A phenylalanine sits in a loop of the target, beside helices bearing both hydrophobic and charged side chains. The target is an HD-GYP domain-containing protein from unclassified Acidobacteriota, and the binder is a nanobody.

Target sequence: MVPGADPEAVADEQRRAHQLRVVVDLTCAVLRQGRLRRAEAEELVAATRRRALELFPGKEDVFDLVLAPRFARLLEEFVRPRDGARVLPFRRR

Starting nanobody: QLQLVESGGGLVQAGGSMRLSCAASRNIADFLVGWHRQAPGKQRELVAKIEGTSPDYADSVKGRFTISRDNTKNTVYLQMNSLKVEDTAVYYCAAIDEPLFRQYWGQGTQVTVSS

Folding the sequences together gives this model.
Amino acid sequence: MVPGADPEAVADEQRRAHQLRVVVDLTCAVLRQGRLRRAEAEELVAATRRRALELFPGKEDVFDLVLAPRFARLLEEFVRPRDGARVLPFRRR
Amino acid sequence: QLQLVESGGGLVQAGGSMRLSCAASRNIADFLVGWHRQAPGKQRELVAKIEGTSPDYADSVKGRFTISRDNTKNTVYLQMNSLKVEDTAVYYCAAIDEPLFRQYWGQGTQVTVSS
């Protein structure tokens, strides 16, 4: 194993991390708009996962521990149930 | 660069208790931190994680294990109660720096639960 970090490898990792941050931020913003149906939102999250793992192969654990729960919370908060009428809690806290 | 060092492992009888500690070389308050374990011949599995003040546990340890941290000491703990022989494993501390999509691991501490 080569000791120390290769500067090109470090720069590449930082570029990929930036690209992932942009994709994740966009996914979060689209989900927060509340305009997608459940199936569309789930498809967007699945596409985001595929992109993340293209950028960071073998990092399923990081995605599943950090990003998947975040997207799950956004789905619960901003995305309508698949078959139900929208629940409107406008008079509650 | 982040270094993680586990301590507190050893031999304990079934039904007993043990606390593991994980010392971090710098502040990890903003990291998702957790404990994983690997039993002989098995894949490494998540045991417990904590992000901020929100802990989460594998079903096999719920009610028996408690993850906590002391950010002033850069230390993460795993309190293990009601230990079973199947809890025998090497336990690893892990921390995730989400902005860099990077996970750090300790070297592990052996926990052996005898019947």

All structures and shifts in binding described here are computed, not measured. Residues are numbered sequentially along each chain, without an antibody numbering scheme.

## Trial 1: I96F

The binder's Ile96, in CDR3, rests against the target's Val62, Leu65 and Val66. I96F is predicted to diminish binding sharply. No reliable pose emerges, perhaps because the ring is too bulky, and the starting design remains the running best.

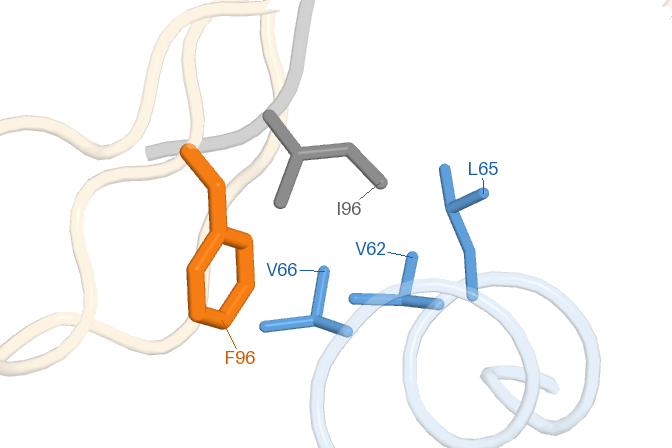
I96F beside target Val62, Leu65 and Val66, with the old side chain gray, the new one orange and target residues blue. Each close-up shows one of several predicted models, with close polar atoms joined by dashes; the discussion ignores those that don't recur across predictions.

## Trial 2: P99E and F101L

In CDR3, Pro99 grazes target Ala17, while Phe101 sits among target Leu20, Phe56, Lys59, Val62, Phe63 and Leu67. The predicted effect of P99E with F101L is positive, and both carry forward. Glu99 forms a salt bridge with target Arg21, and Leu101 keeps the pocket contacts except Phe63 and Leu67. The binder's Leu100 gains target Glu13 and Phe56, while its Lys49 leaves target Leu65. Charge pairing or a better seated loop could be responsible, but neither change can be credited alone.

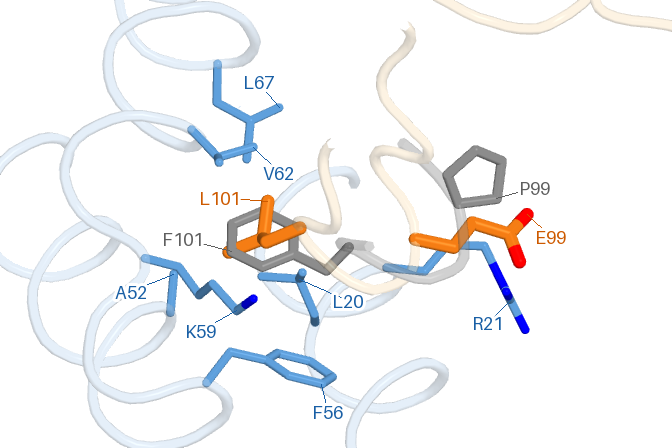
P99E and F101L, with target residues including Leu20, Arg21 and Phe56.

## Trial 3: L100S

L100S replaces the leucine lying against target Glu13 and Phe56. The predicted effect is strongly negative. The complex cannot be modelled with confidence; serine is probably too small and polar to cover this surface.

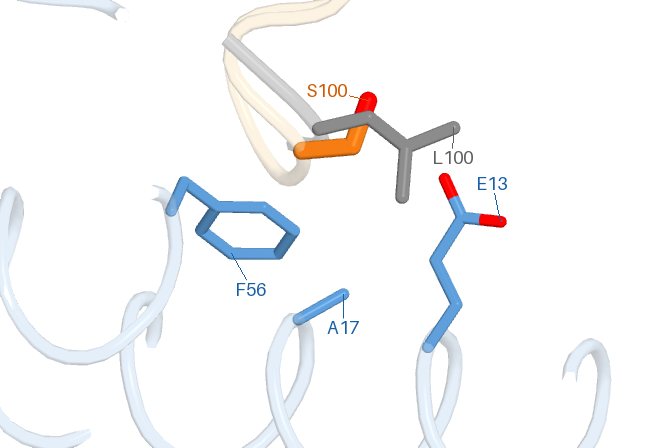
L100S near target Glu13, Ala17 and Phe56.

## Trial 4: L101N

L101N puts an amide where leucine touches target Leu20, Phe56, Lys59 and Val62. It is predicted to diminish binding greatly. No dependable pose results, plausibly because a largely nonpolar pocket offers an amide few hydrogen-bond partners.

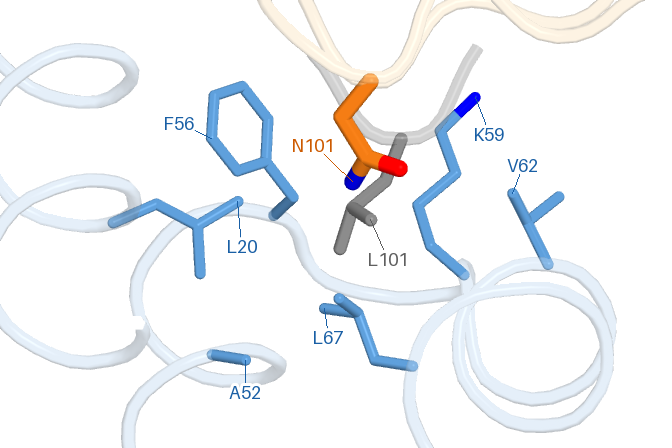
L101N laid onto the earlier design's pose, among target Leu20, Phe56, Lys59 and Val62.

## Trial 5: E99V and L101Y

E99V replaces the partner of target Arg21, and L101Y the leucine in the pocket by target Phe56. Together they have a large negative predicted effect, with no trustworthy pose. Losing the salt bridge, burying a hydroxyl, or both could be the cause.

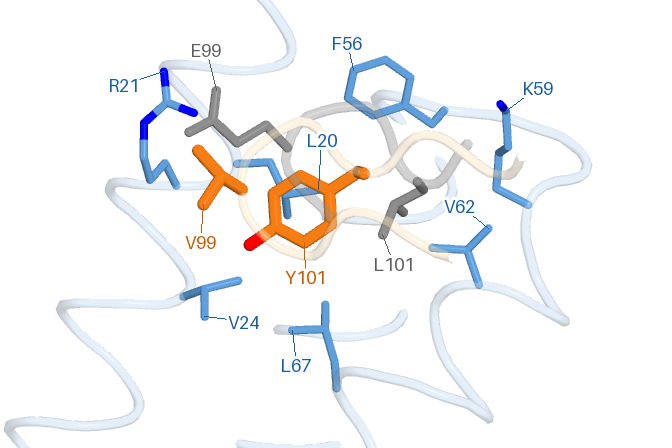
E99V and L101Y near target Leu20, Arg21 and Phe56.

## Trial 6: L100W

Leu100 contacts target Glu13 and Phe56, and L100W gives it a double ring. Predicted binding diminishes steeply. The binder's placement becomes uncertain, suggesting that tryptophan exceeds the available room.

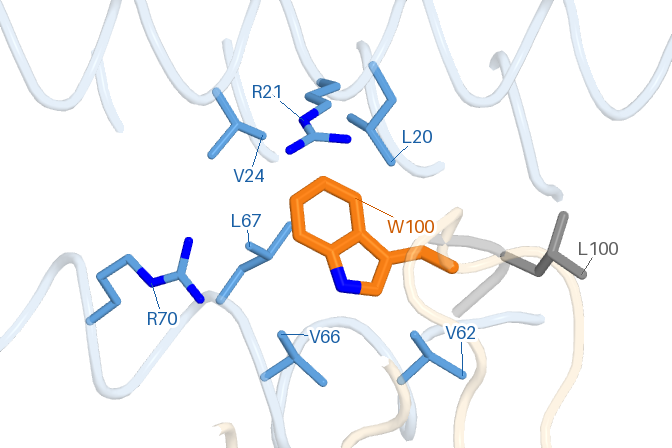
L100W with target residues including Leu20, Arg21, Val66 and Arg70.

## Trial 7: L101I

L101I swaps the leucine touching target Leu20, Phe56, Lys59 and Val62 for its isomer. The predicted effect is heavily negative, and no clear pose is found. Since size and hydrophobicity hardly differ, branching next to the backbone is the likely problem.

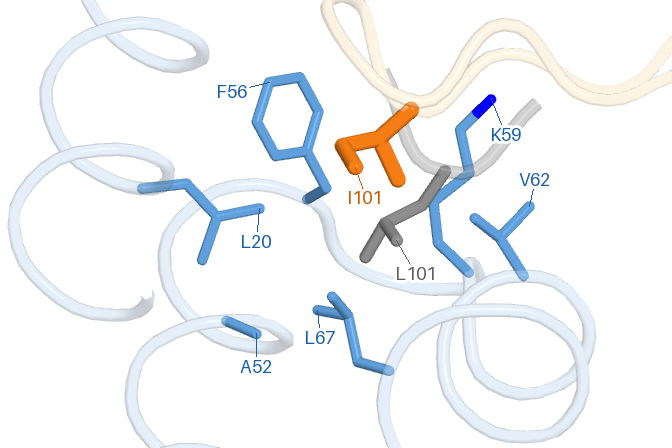
L101I among target Leu20, Phe56, Lys59 and Val62.

## Trial 8: E98Q

Glu98 in CDR3 leans on target Val66 and forms a salt bridge with Arg70. E98Q is predicted to diminish binding, so glutamate stays. Gln98 still touches Val66 and hydrogen-bonds to Arg70, which suggests that the charge itself contributes.

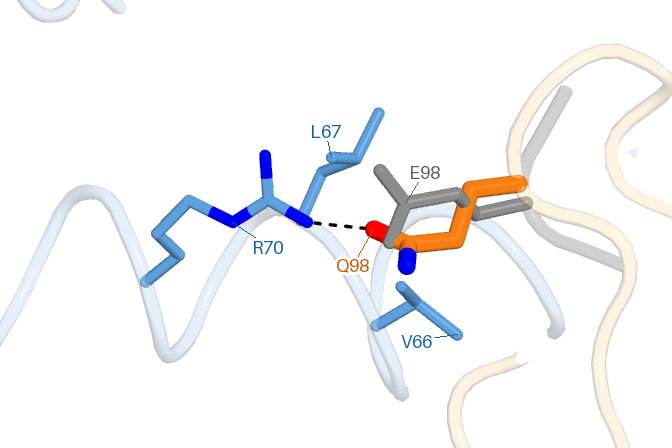
E98Q beside target Val66, Leu67 and Arg70.

## Trial 9: I96V

I96V trims one carbon from the isoleucine touching target Val62, Leu65 and Val66. This is predicted to boost binding, and the variant becomes the running best. Val96 touches only Val66, so the contacts do not explain the gain. Given the phenylalanine result, relief of crowding is one possibility.

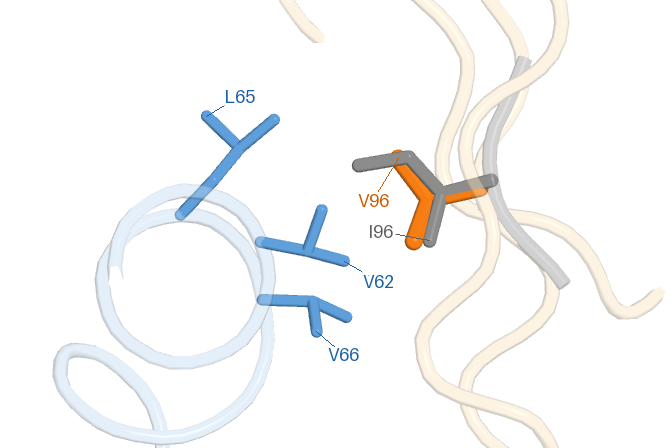
I96V beside target Val62, Leu65 and Val66.

## Trial 10: L101K

Leu101 now reaches target Phe63 as well as Leu20, Phe56, Lys59 and Val62. For L101K, the predicted effect is severely negative. There is no convincing pose, consistent with the cost of burying a charge.

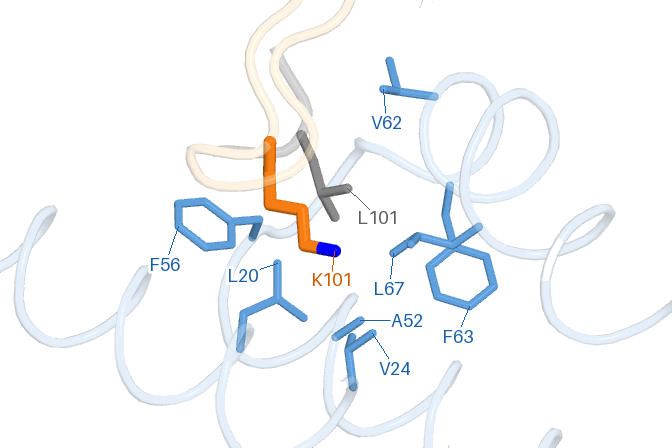
L101K laid onto the earlier design's pose, near target Leu20, Phe56, Val62 and Phe63.

## Trial 11: L100Y

L100Y places a phenol ring where leucine meets target Glu13 and Phe56. The predicted effect is positive, and the change joins the running best. Tyr100 keeps both contacts and adds target Ala17, while the binder's Leu32 picks up target Leu65. A single ring seems to cover more surface without tryptophan's bulk.

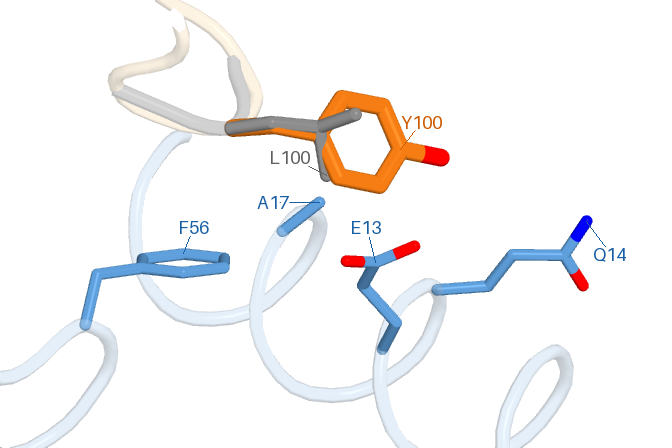
L100Y against target Glu13, Gln14, Ala17 and Phe56.

## Trial 12: V33P

V33P alters a CDR1 residue with no persistent target contact. It is predicted to boost binding and is carried forward. Pro33 makes no lasting contact either, but binder Val96 regains target Val62, while binder Leu32 and Glu98 lose target Leu65 and Val66, respectively. These shifts offer no clear explanation; proline may act indirectly by restricting the backbone.

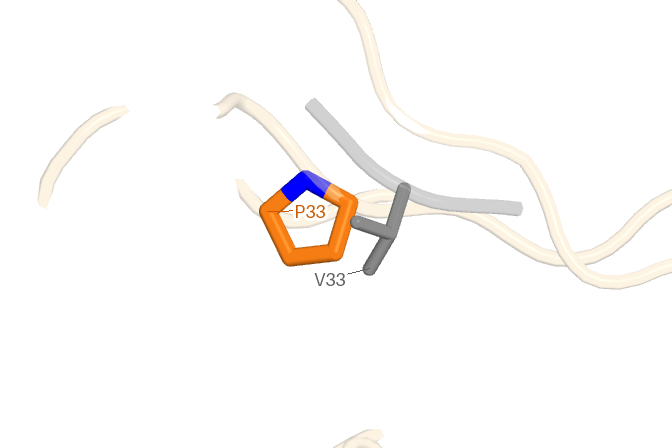
V33P, with no target residue near enough to be drawn.

## Trial 13: K49R and L101E

Lys49 in CDR2 now touches target Leu65 again and hydrogen-bonds to its backbone, while Leu101 fills the pocket by target Phe56. K49R with L101E is predicted to diminish binding drastically, leaving no reliable pose. A buried carboxylate is a plausible cause, although the arginine's share is unknown.

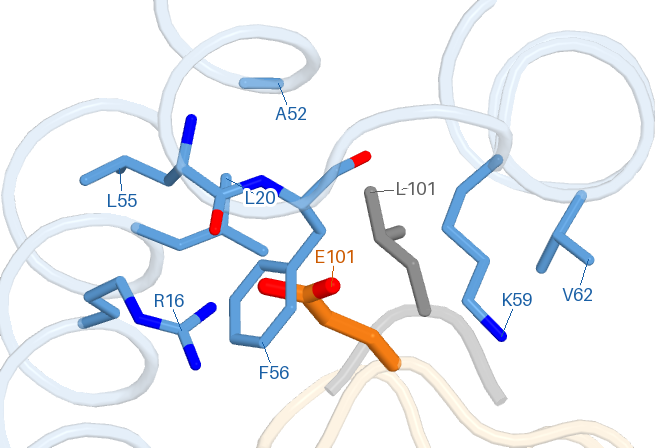
L101E laid onto the earlier design's pose, near target Leu20, Phe56, Lys59 and Val62.

## Trial 14: L101N

L101N returns on the updated running best, where leucine still contacts target Leu20, Phe56, Lys59 and Val62. Again the predicted effect is strongly negative and the pose unresolved. The intervening changes apparently make the pocket no more welcoming to an amide.

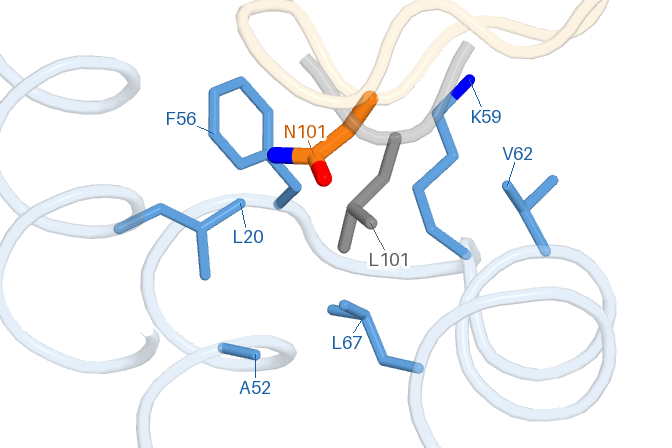
L101N laid onto the earlier design's pose, with target Leu20, Ala52, Phe56 and Val62.

## Trial 15: Y100L and L101F

Y100L and L101F restore two starting residues, replacing the tyrosine on target Glu13, Ala17 and Phe56 and the leucine in the adjoining pocket. The pair is predicted to diminish binding substantially. Leu100 retains only Glu13, and binder Val96 loses target Val62. Phe101, however, adds target Phe63 and Leu67 and a backbone hydrogen bond to Lys59. The ring may gain these contacts at its neighbors' expense, though the two changes cannot be separated here.

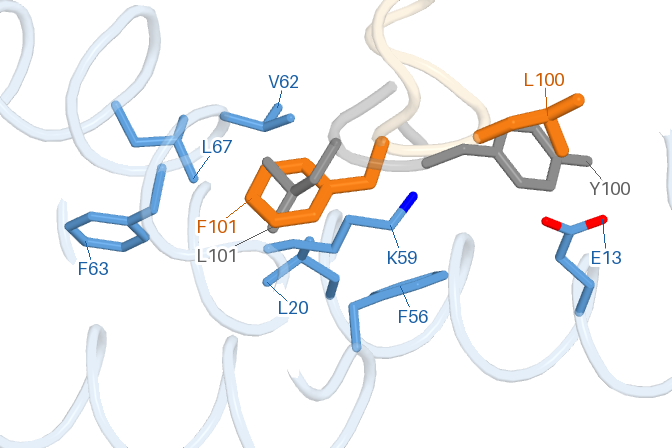
Y100L and L101F with target residues including Glu13, Phe56, Lys59 and Phe63.

## Trial 16: L101V

L101V shortens the side chain nestled against target Leu20, Phe56, Lys59 and Val62. A large negative effect is predicted, and leucine stays. No pose is well supported; valine has less reach and shares isoleucine's early branch, either of which could spoil the fit.

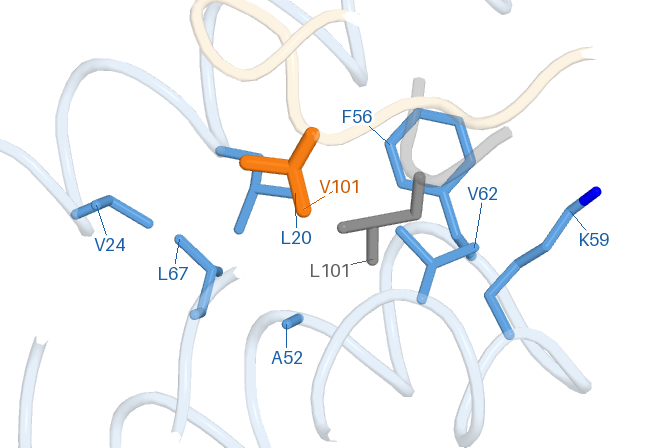
L101V among target Leu20, Phe56, Lys59 and Val62.

## What the target wants

The best design overall comes from trial 12 and carries V33P, I96V, P99E, L100Y and F101L. Together these are predicted to boost binding greatly over the start, and the interface is modelled with confidence.

Final nanobody: QLQLVESGGGLVQAGGSMRLSCAASRNIADFLPGWHRQAPGKQRELVAKIEGTSPDYADSVKGRFTISRDNTKNTVYLQMNSLKVEDTAVYYCAAVDEEYLRQYWGQGTQVTVSS

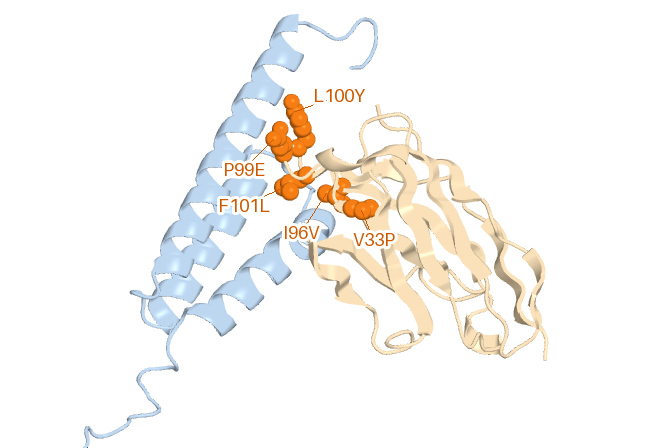
The whole final complex, with the target pale blue, the binder pale orange and side chains that differ from the start as orange spheres.

The predictions favor a closely fitted hydrophobic center supplied by CDR3. Leucine suits binder position 101, in the pocket formed by target Leu20, Phe56, Lys59 and Val62. Tyrosine at 100 spans target Glu13, Ala17 and Phe56, and a compact valine at 96 meets target Val62 and Val66. Proline is favored at 33, probably for an indirect reason.

Around this center, the modelled interface pairs opposite charges: binder Glu98, Glu99, Glu51 and Arg102 meet target Arg70, Arg21, Arg73 and Glu13, respectively. Only Glu98 is tested alone. Binder Leu32 adds contact with target Val66, and binder Leu46 and Lys49 with target Leu65.

The predictions argue against polar, charged or beta-branched residues at 101, serine or tryptophan at 100, a bulky ring at 96, and loss of the charge at 98. They favor side chains that fit this surface, even when a larger one would touch more of it.